# Fitting a minibinder to a MarR family regulator

A protein surface that mixes hydrocarbon, polar groups and charges poses an awkward chemical problem. A binder gains by shielding nonpolar atoms from water, but pays for any polar group that it buries without a partner. The site considered here presented such a mixture, spread over helices and loops of a DNA-binding MarR family transcriptional regulator from Acidobacteriaceae.

Target sequence: MDESQRDQRYQQTRQALRAMKRILTHFRVLMDDELRPQGVTTAQMQVLFAVRNTPGSSGAQLARSCYITPQTTQALLKHLEEAGFIVRGKDPVNDRIVTARITPAGERLVQSVEKTVRGLQAGLWQGVTDSELTRFNALLERCLCNLDIADESAGGCR

Starting minibinder, 91 residues: MFFFFDFLEDYDPEELREVLKALKKAEKKYPGDLADLMNELQDYLEKNSPDLADKFQKQFHFFQFLGGGSPKEVRRFLRLFERQLKRRIDR

A model of the two together, with the target as the first chain:
Amino acid sequence: MDESQRDQRYQQTRQALRAMKRILTHFRVLMDDELRPQGVTTAQMQVLFAVRNTPGSSGAQLARSCYITPQTTQALLKHLEEAGFIVRGKDPVNDRIVTARITPAGERLVQSVEKTVRGLQAGLWQGVTDSELTRFNALLERCLCNLDIADESAGGCR
Amino acid sequence: MFFFFDFLEDYDPEELREVLKALKKAEKKYPGDLADLMNELQDYLEKNSPDLADKFQKQFHFFQFLGGGSPKEVRRFLRLFERQLKRRIDR
Repeated sequence: MDESQRDQRYQQTRQALRAMKRILTHFRVLMDDELRPQGVTTAQMQVLFAVRNTPGSSGAQLARSCYITPQTTQALLKHLEEAGFIVRGKDPVNDRIVTARITPAGERLVQSVEKTVRGLQAGLWQGVTDSELTRFNALLERCLCNLDIADESAGGCR
Repeated sequence: MFFFFDFLEDYDPEELREVLKALKKAEKKYPGDLADLMNELQDYLEKNSPDLADKFQKQFHFFQFLGGGSPKEVRRFLRLFERQLKRRIDR
């Protein structure tokens, strides 16, 4: 590979990293704009997804699955309940365990967020074929694999 | 990768060195329980570096929102945090 080809490759890799950063930043802004009118933070939304995916979860189970403190979990669940997105109940076997279930309003919020994501994806991937997307995902997986190797302890695992 | 943890540039390297020590201590204390590890780390940050705790928690919640909620992905998030701590400390 001659010097001109090395320079061109360097420019291409920098361009790719800039584009990835711009895409993710733009996605973050659009998601924040979707959540802001609902009065819901991304943290609250994360817990709501967990409740929807595992109906009847306890606060302790949600705290562990979301990797947040029990106190934070109770605050987030309280807000979601006050906003009408979940209801709390009792476990049918042990009624001292308080559980959470999504409401129709909570389900509509989840579906609205999912619809926004789908709309953003449709626009982002416009004109990209299924074959191109498959190849793109394969390249991303290779890059992720390279990062996993770099993260392993001394001695390299290549 | 620098997309996450860009805020570390705003902190004193000595403060970040103490955070790295706390992270390592939490990893040793809870080698098989990520939830307890994260709880221990977050408790340390809230007590000793509350502004950094807020930014760490917001970054983590966004990371989870992007689909990073599995134990493997949470471990990757923590390894990235550790790497960025080391880089900032070394500059």

All structures and effects on binding described here were computed, and none was measured in an experiment. Each variant was made from the running best, initially the starting design, and compared with it. All mutations were in the binder.

## L34I and V74I

The variant carrying L34I in helix 3 and V74I in helix 5 came out behind in the prediction. Both mutations kept hydrocarbon side chains while altering their shape. Neither this variant nor the starting design could be placed reliably on the target, so contacts could not explain the loss.

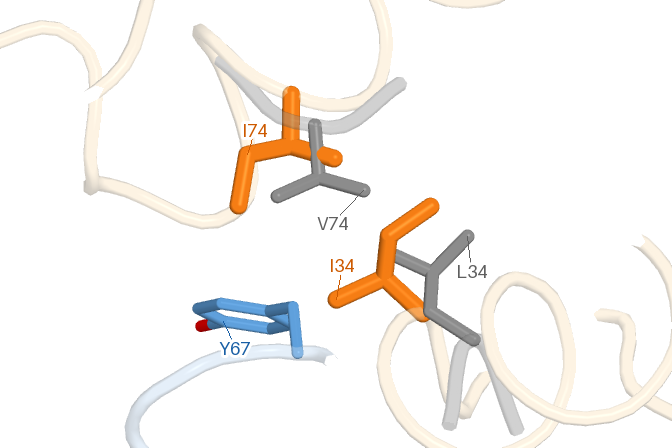
Binder mutations L34I and V74I with target Tyr67, showing old side chains in gray, new ones in orange and the target residue in blue. Throughout, dashed lines are the polar contacts of just the one model drawn; the discussion ignores those that don't recur across predictions.

## L34Y and R79E

Combining L34Y with R79E in helix 5 decreased predicted affinity. One mutation introduced an aromatic ring and the other reversed a charge. The binding geometry remained uncertain, and their effects could not be separated.

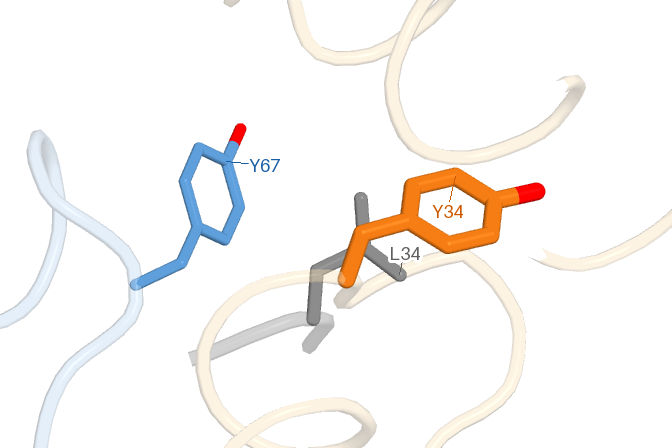
Binder mutation L34Y with target Tyr67.

## L34A

With L34A alone, the binder was predicted to bind more weakly. Alanine lacks most of leucine's nonpolar surface, but without a dependable model of the complex it was unclear whether this mattered at the interface or within the binder.

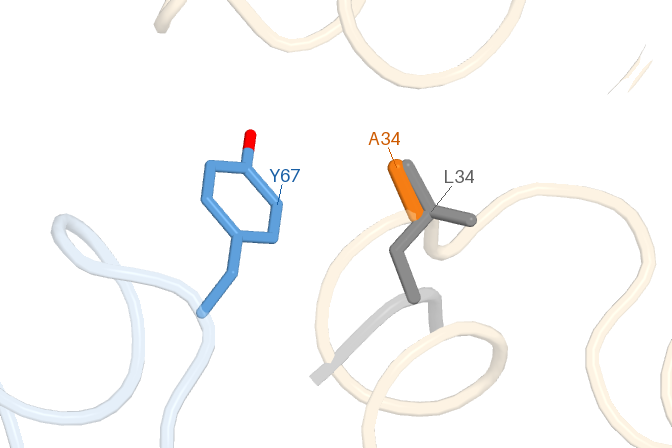
Binder mutation L34A with target Tyr67.

## R83K

R83K, in helix 5, left predicted affinity about the same. Lysine preserved the positive charge, and the binder's placement stayed unresolved.

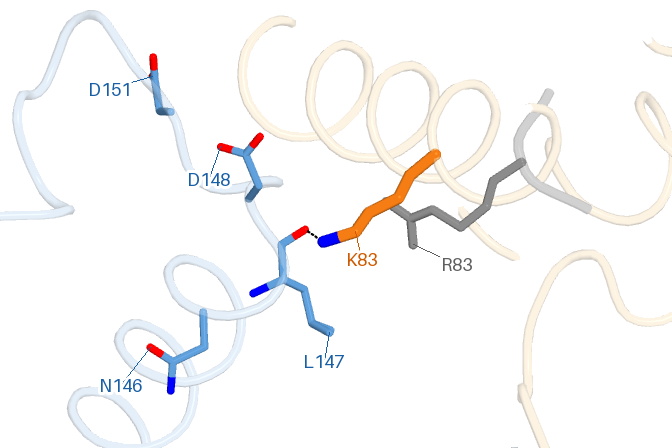
Binder mutation R83K with target Asn146, Leu147, Asp148 and Asp151.

## K72Y

The K72Y variant finished roughly level with the running best in the prediction. Trading a flexible cation for an aromatic ring in helix 5 still yielded no trustworthy interface.

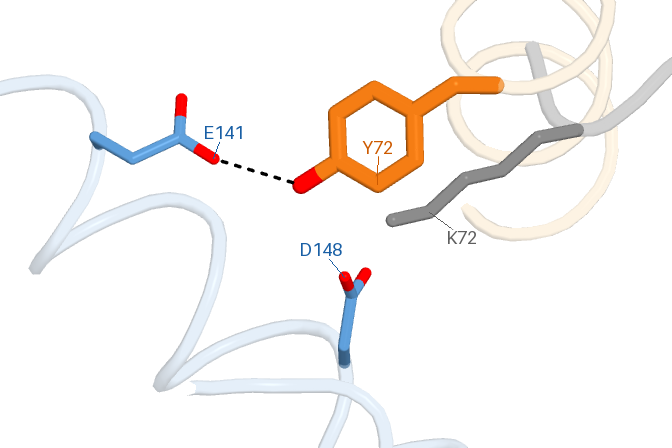
Binder mutation K72Y with target Glu141 and Asp148.

## H61F and S70T

Together, H61F in helix 4 and S70T in a loop made no appreciable difference to predicted binding. The first exchanged one ring for another, the second added a methyl group, and the complex remained poorly defined.

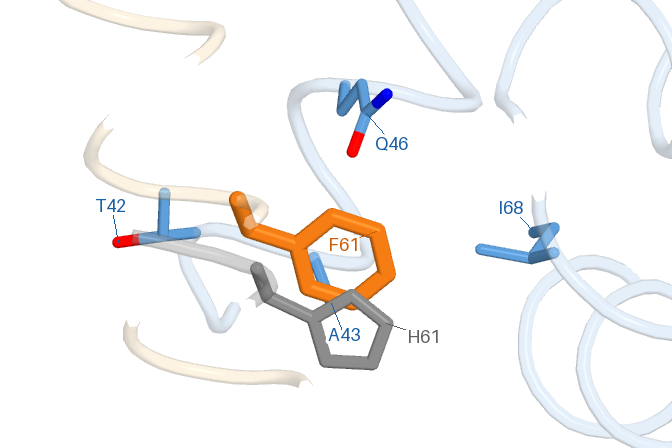
Binder mutation H61F with target Thr42, Ala43, Gln46 and Ile68.

## F62L

Predicted affinity held steady with F62L, which replaced an aromatic side chain in helix 4 with an aliphatic one. There were again no reliable contacts to interpret, and the starting design remained the running best.

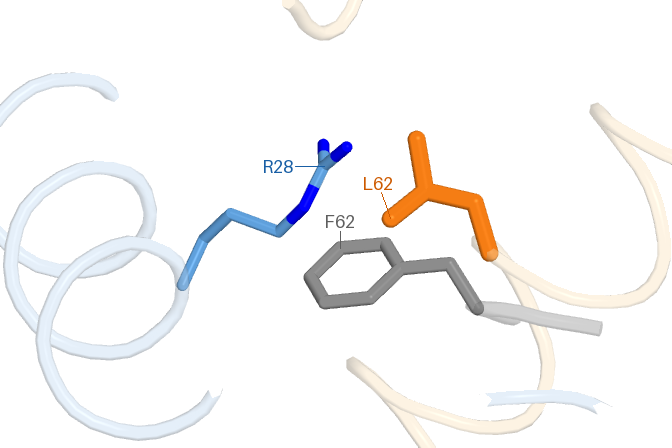
Binder mutation F62L with target Arg28.

## H61S

The H61S variant was predicted to bind more tightly and became the running best. The binder now had a well-defined position, with its Ser61 hydrogen-bonded to target Thr42 and nestled against target Thr42 and Ala43.

Neither histidine nor phenylalanine, the latter tested alongside S70T, had given a clear arrangement. A reasonable inference is that a ring was too bulky here, whereas a small hydroxyl-bearing side chain let helix 4 approach the target.

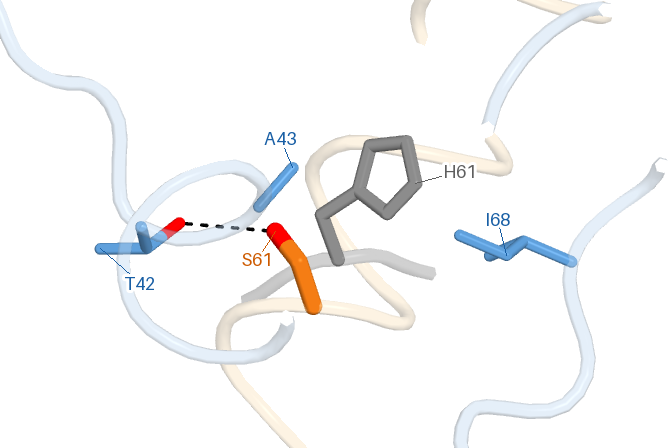
Binder mutation H61S with target Thr42, Ala43 and Ile68.

## D33Q and L66A

Predicted affinity decreased when D33Q and L66A were introduced. Binder Asp33, in a loop, had formed a salt bridge with target Arg64, while neutral glutamine found no lasting partner. In helix 4, binder Leu66 had rested against target Phe27, which alanine scarcely reached. Either loss could have accounted for the result.

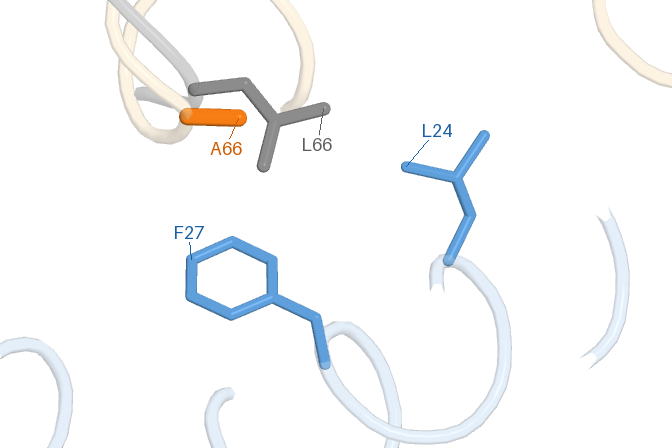
Binder mutation L66A with target Leu24 and Phe27.

## F2S and L34I

The pair F2S and L34I came out behind the running best in the prediction. Binder Phe2, in a loop, had made no persistent target contact, whereas binder Leu34 had lain against target Tyr67. The variant could no longer be positioned with confidence. Disturbed packing at the tyrosine was one possible cause, but an indirect effect of F2S could not be excluded.

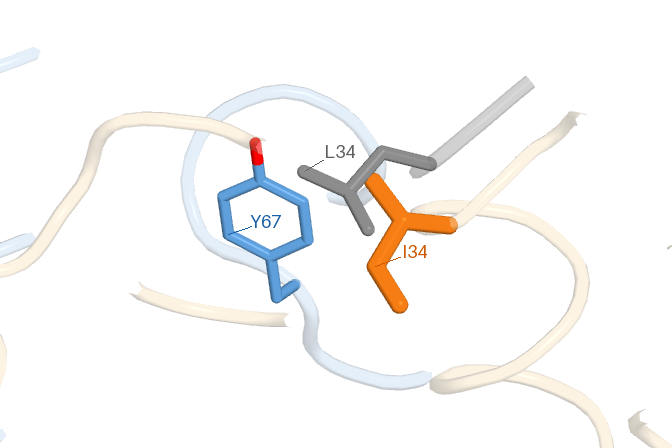
Binder mutation L34I with target Tyr67.

## N39Q and F62Y

N39Q with F62Y increased predicted affinity, and both were carried forward. In helix 3, binder Asn39 had only grazed target Thr69 and Pro70. Glutamine, longer by a methylene group, hydrogen-bonded to the backbone of target Ile68 and packed against target Pro70. Binder Tyr62 retained phenylalanine's contact with target Arg28 and added a hydrogen bond to the backbone of target Leu24.

Both mutations thus brought a polar group within reach of the target's main chain. Neither was tested alone, so the gain belonged to the pair.

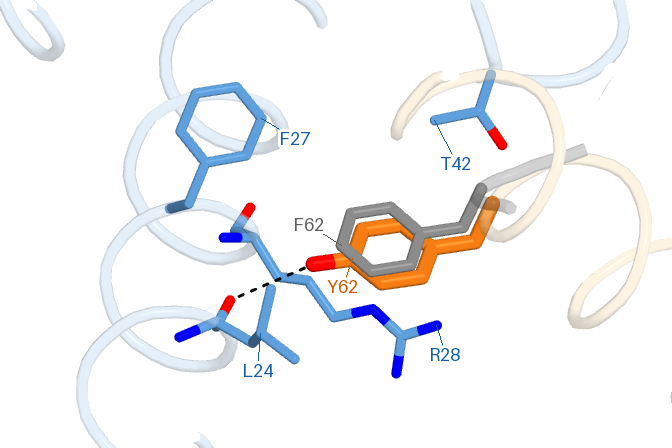
Binder mutation F62Y with target Leu24, Phe27, Arg28 and Thr42.

## F65N

The F65N variant was predicted to bind far more weakly. From helix 4, binder Phe65 had sat among target Phe27, Met31, Thr42, Met45, Gln46, Phe49 and Val113. Asparagine gave up this packing for a hydrogen bond to the backbone of target Thr42, and binder Arg79 lost its salt bridge with target Asp148. A small amide apparently could not replace a ring in such largely nonpolar surroundings, even with a hydrogen-bond partner available.

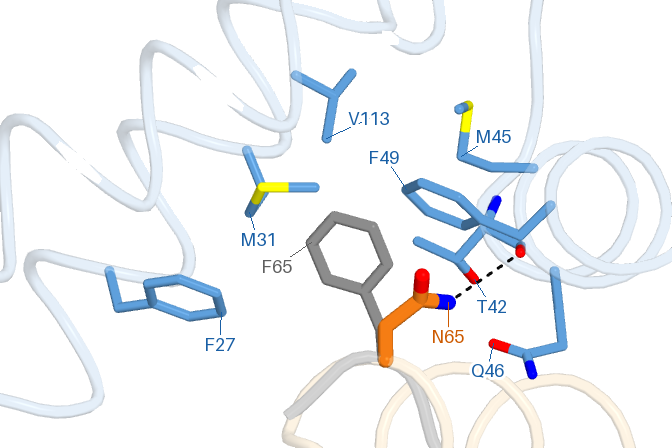
Binder mutation F65N with target Phe27, Met31, Thr42, Met45, Gln46, Phe49 and Val113.

## S70T

On its own, S70T left predicted binding essentially unchanged and was not kept. Serine and threonine alike only brushed target Tyr67, consistent with a peripheral role for this loop position.

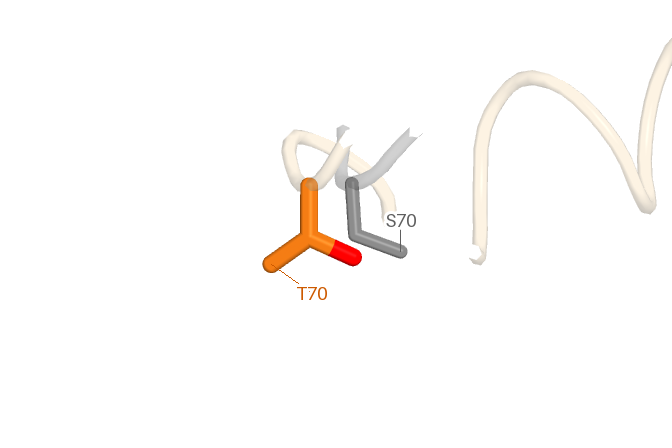
Binder mutation S70T, with no target residue near enough to be drawn.

## L34Q

L34Q decreased predicted affinity. Glutamine still lay against target Tyr67, as leucine had. Elsewhere, binder Tyr62 gained a hydrogen bond to target Asp32 and packing against target Asp32 and Thr42, while binder Phe65 lost its packing against that threonine. The added contacts did not rescue the variant. Taken with L34A, the result suggested that binder position 34 benefited from both leucine's size and its nonpolar character.

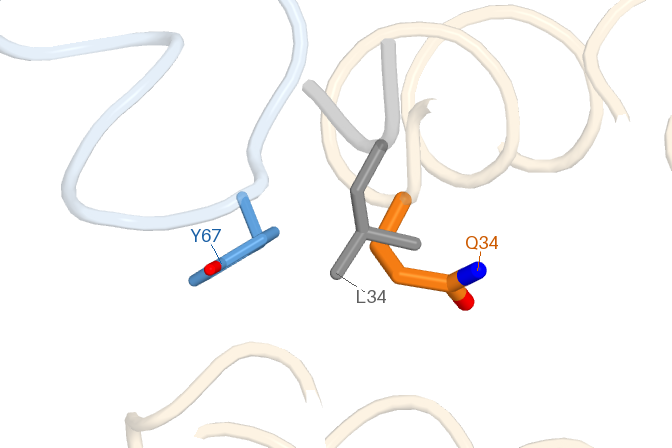
Binder mutation L34Q with target Tyr67.

## Q57L

The Q57L variant came out ahead in the prediction and became the running best. In helix 4, binder Gln57 had made only glancing contact with target Ala43, Thr72 and Leu76. Leucine settled against target Ala43 and Thr72, whose methyl groups probably suited a hydrocarbon better than an amide.

Other contacts shifted too. Binder Ser61 switched its hydrogen bond from target Thr42 to the backbone of target Ala43, binder Tyr62 gained one to target Asp32, and binder Glu46 packed against target Thr69. Part of the gain may have come from this adjustment.

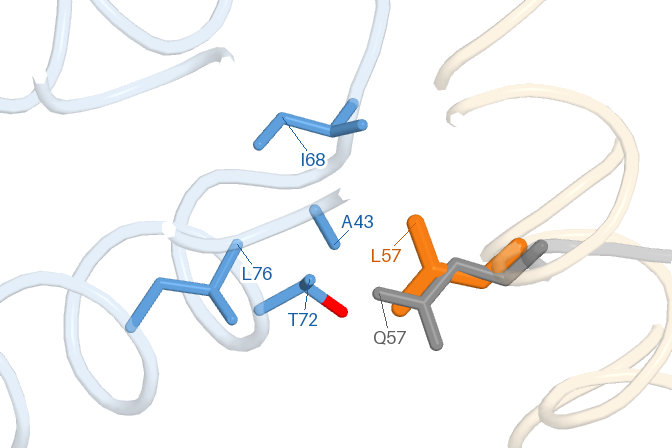
Binder mutation Q57L with target Ala43, Ile68, Thr72 and Leu76.

## L34A and F65N

Predicted affinity decreased sharply with L34A and F65N together. Binder Leu34 had contacted target Tyr67, and binder Phe65 had fitted among target Met31, Thr42, Gln46, Phe49 and Val113. Without them, no dependable binding geometry emerged. F65N alone had already caused a large predicted loss and was probably a major factor, although the share due to L34A was unknown.

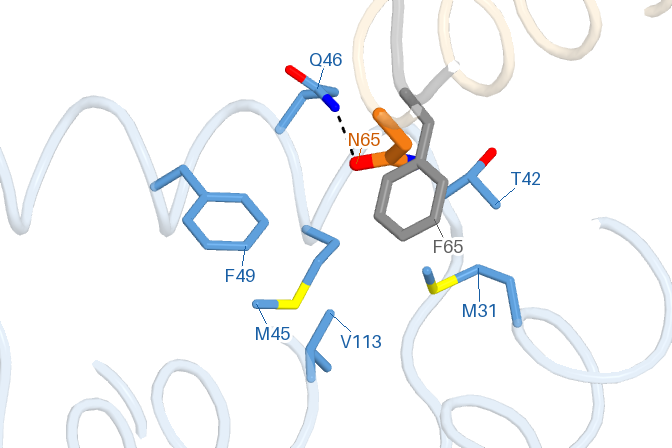
Binder mutation F65N with target Met31, Thr42, Met45, Gln46, Phe49 and Val113.

## E46K

The E46K variant was predicted to bind about as tightly as the running best and was not retained. In helix 3, binder Glu46 had hydrogen-bonded to target Thr69 and Thr72 and packed against the former. Lysine merely skimmed target Gln71 and Thr72, while binder Gln39 gained packing against target Thr69 and Pro70. That packing may have compensated, or the lost hydrogen bonds may have been worth little more than bonds to water.

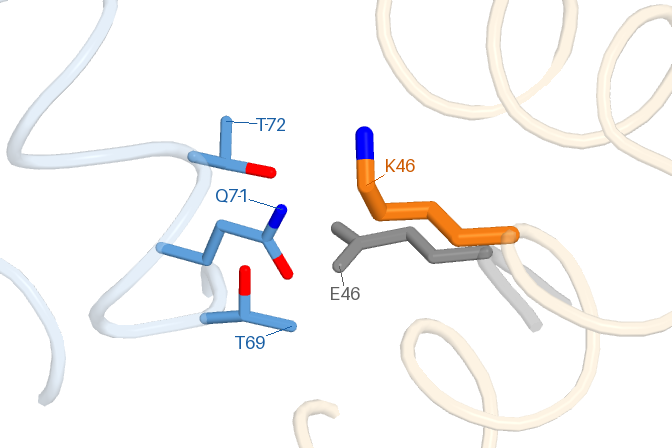
Binder mutation E46K with target Thr69, Gln71 and Thr72.

## M38K

With M38K, in helix 3, the binder came out far behind in the prediction. Like methionine, lysine lay against target Tyr67, and it added a hydrogen bond to that residue's backbone. However, binder Gln42 lost its own bond to the same backbone, and binder Ala35 and Glu46 lost their packing against target Arg64 and Thr69, respectively. Binder Ser61 regained its bond to target Thr42. The cost of partly burying a charge, together with a disturbed fit along helix 3, plausibly outweighed the new bonds.

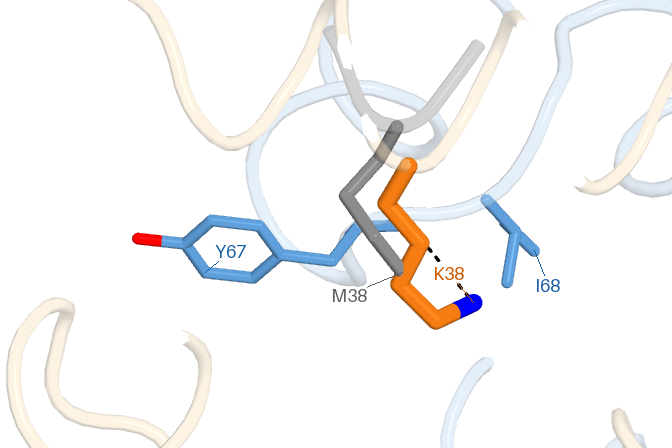
Binder mutation M38K with target Tyr67 and Ile68.

## H61S, N39Q, F62Y and Q57L together

The best design overall was the Q57L variant, which also carried H61S, N39Q and F62Y. It was predicted to bind far more tightly than the starting design, through a confidently modelled interface.

Final sequence: MFFFFDFLEDYDPEELREVLKALKKAEKKYPGDLADLMQELQDYLEKNSPDLADKFLKQFSYFQFLGGGSPKEVRRFLRLFERQLKRRIDR

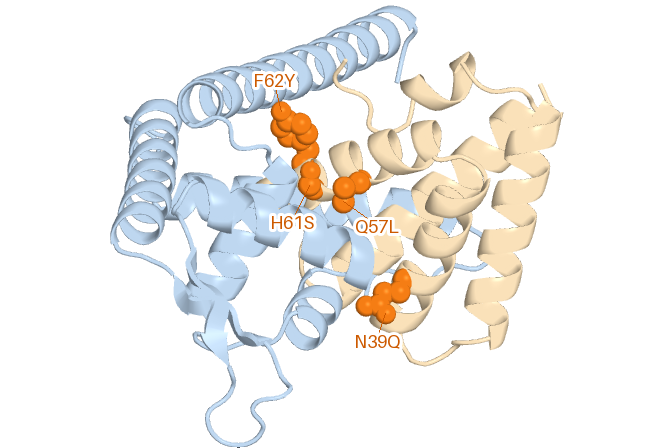
The whole final complex, with the target in pale blue, the binder in pale orange and the side chains that differ from the start as orange spheres.

The predictions favored an interface carried mainly by binder helices 3 and 4. On helix 4, they favored a large nonpolar ring at position 65, facing target Met31, Phe49 and Val113, a small serine at 61 beside target Thr42 and Ala43, and leucine at 57 against target Ala43 and Thr72. Binder Gln39 and Tyr62 were favored as a pair, and in the final model they hydrogen-bonded to the target's Ile68 backbone and Asp32, respectively.

Around target Tyr67, the predictions favored sizeable nonpolar side chains at binder positions 34 and 38, with binder Ala35, Phe60 and Val74 also contacting that residue. Salt bridges joined binder Asp33 and Asp36 to target Arg64, and binder Arg76 to target Glu141 and Asp148, although no variant isolated their value.

The changes to avoid, on these predictions, were a return to a ring at binder position 61, a smaller or polar residue at 34 and, above all, lysine at 38 or a small amide at 65. At those last two positions, a new hydrogen bond was a poor exchange for a well-placed nonpolar side chain.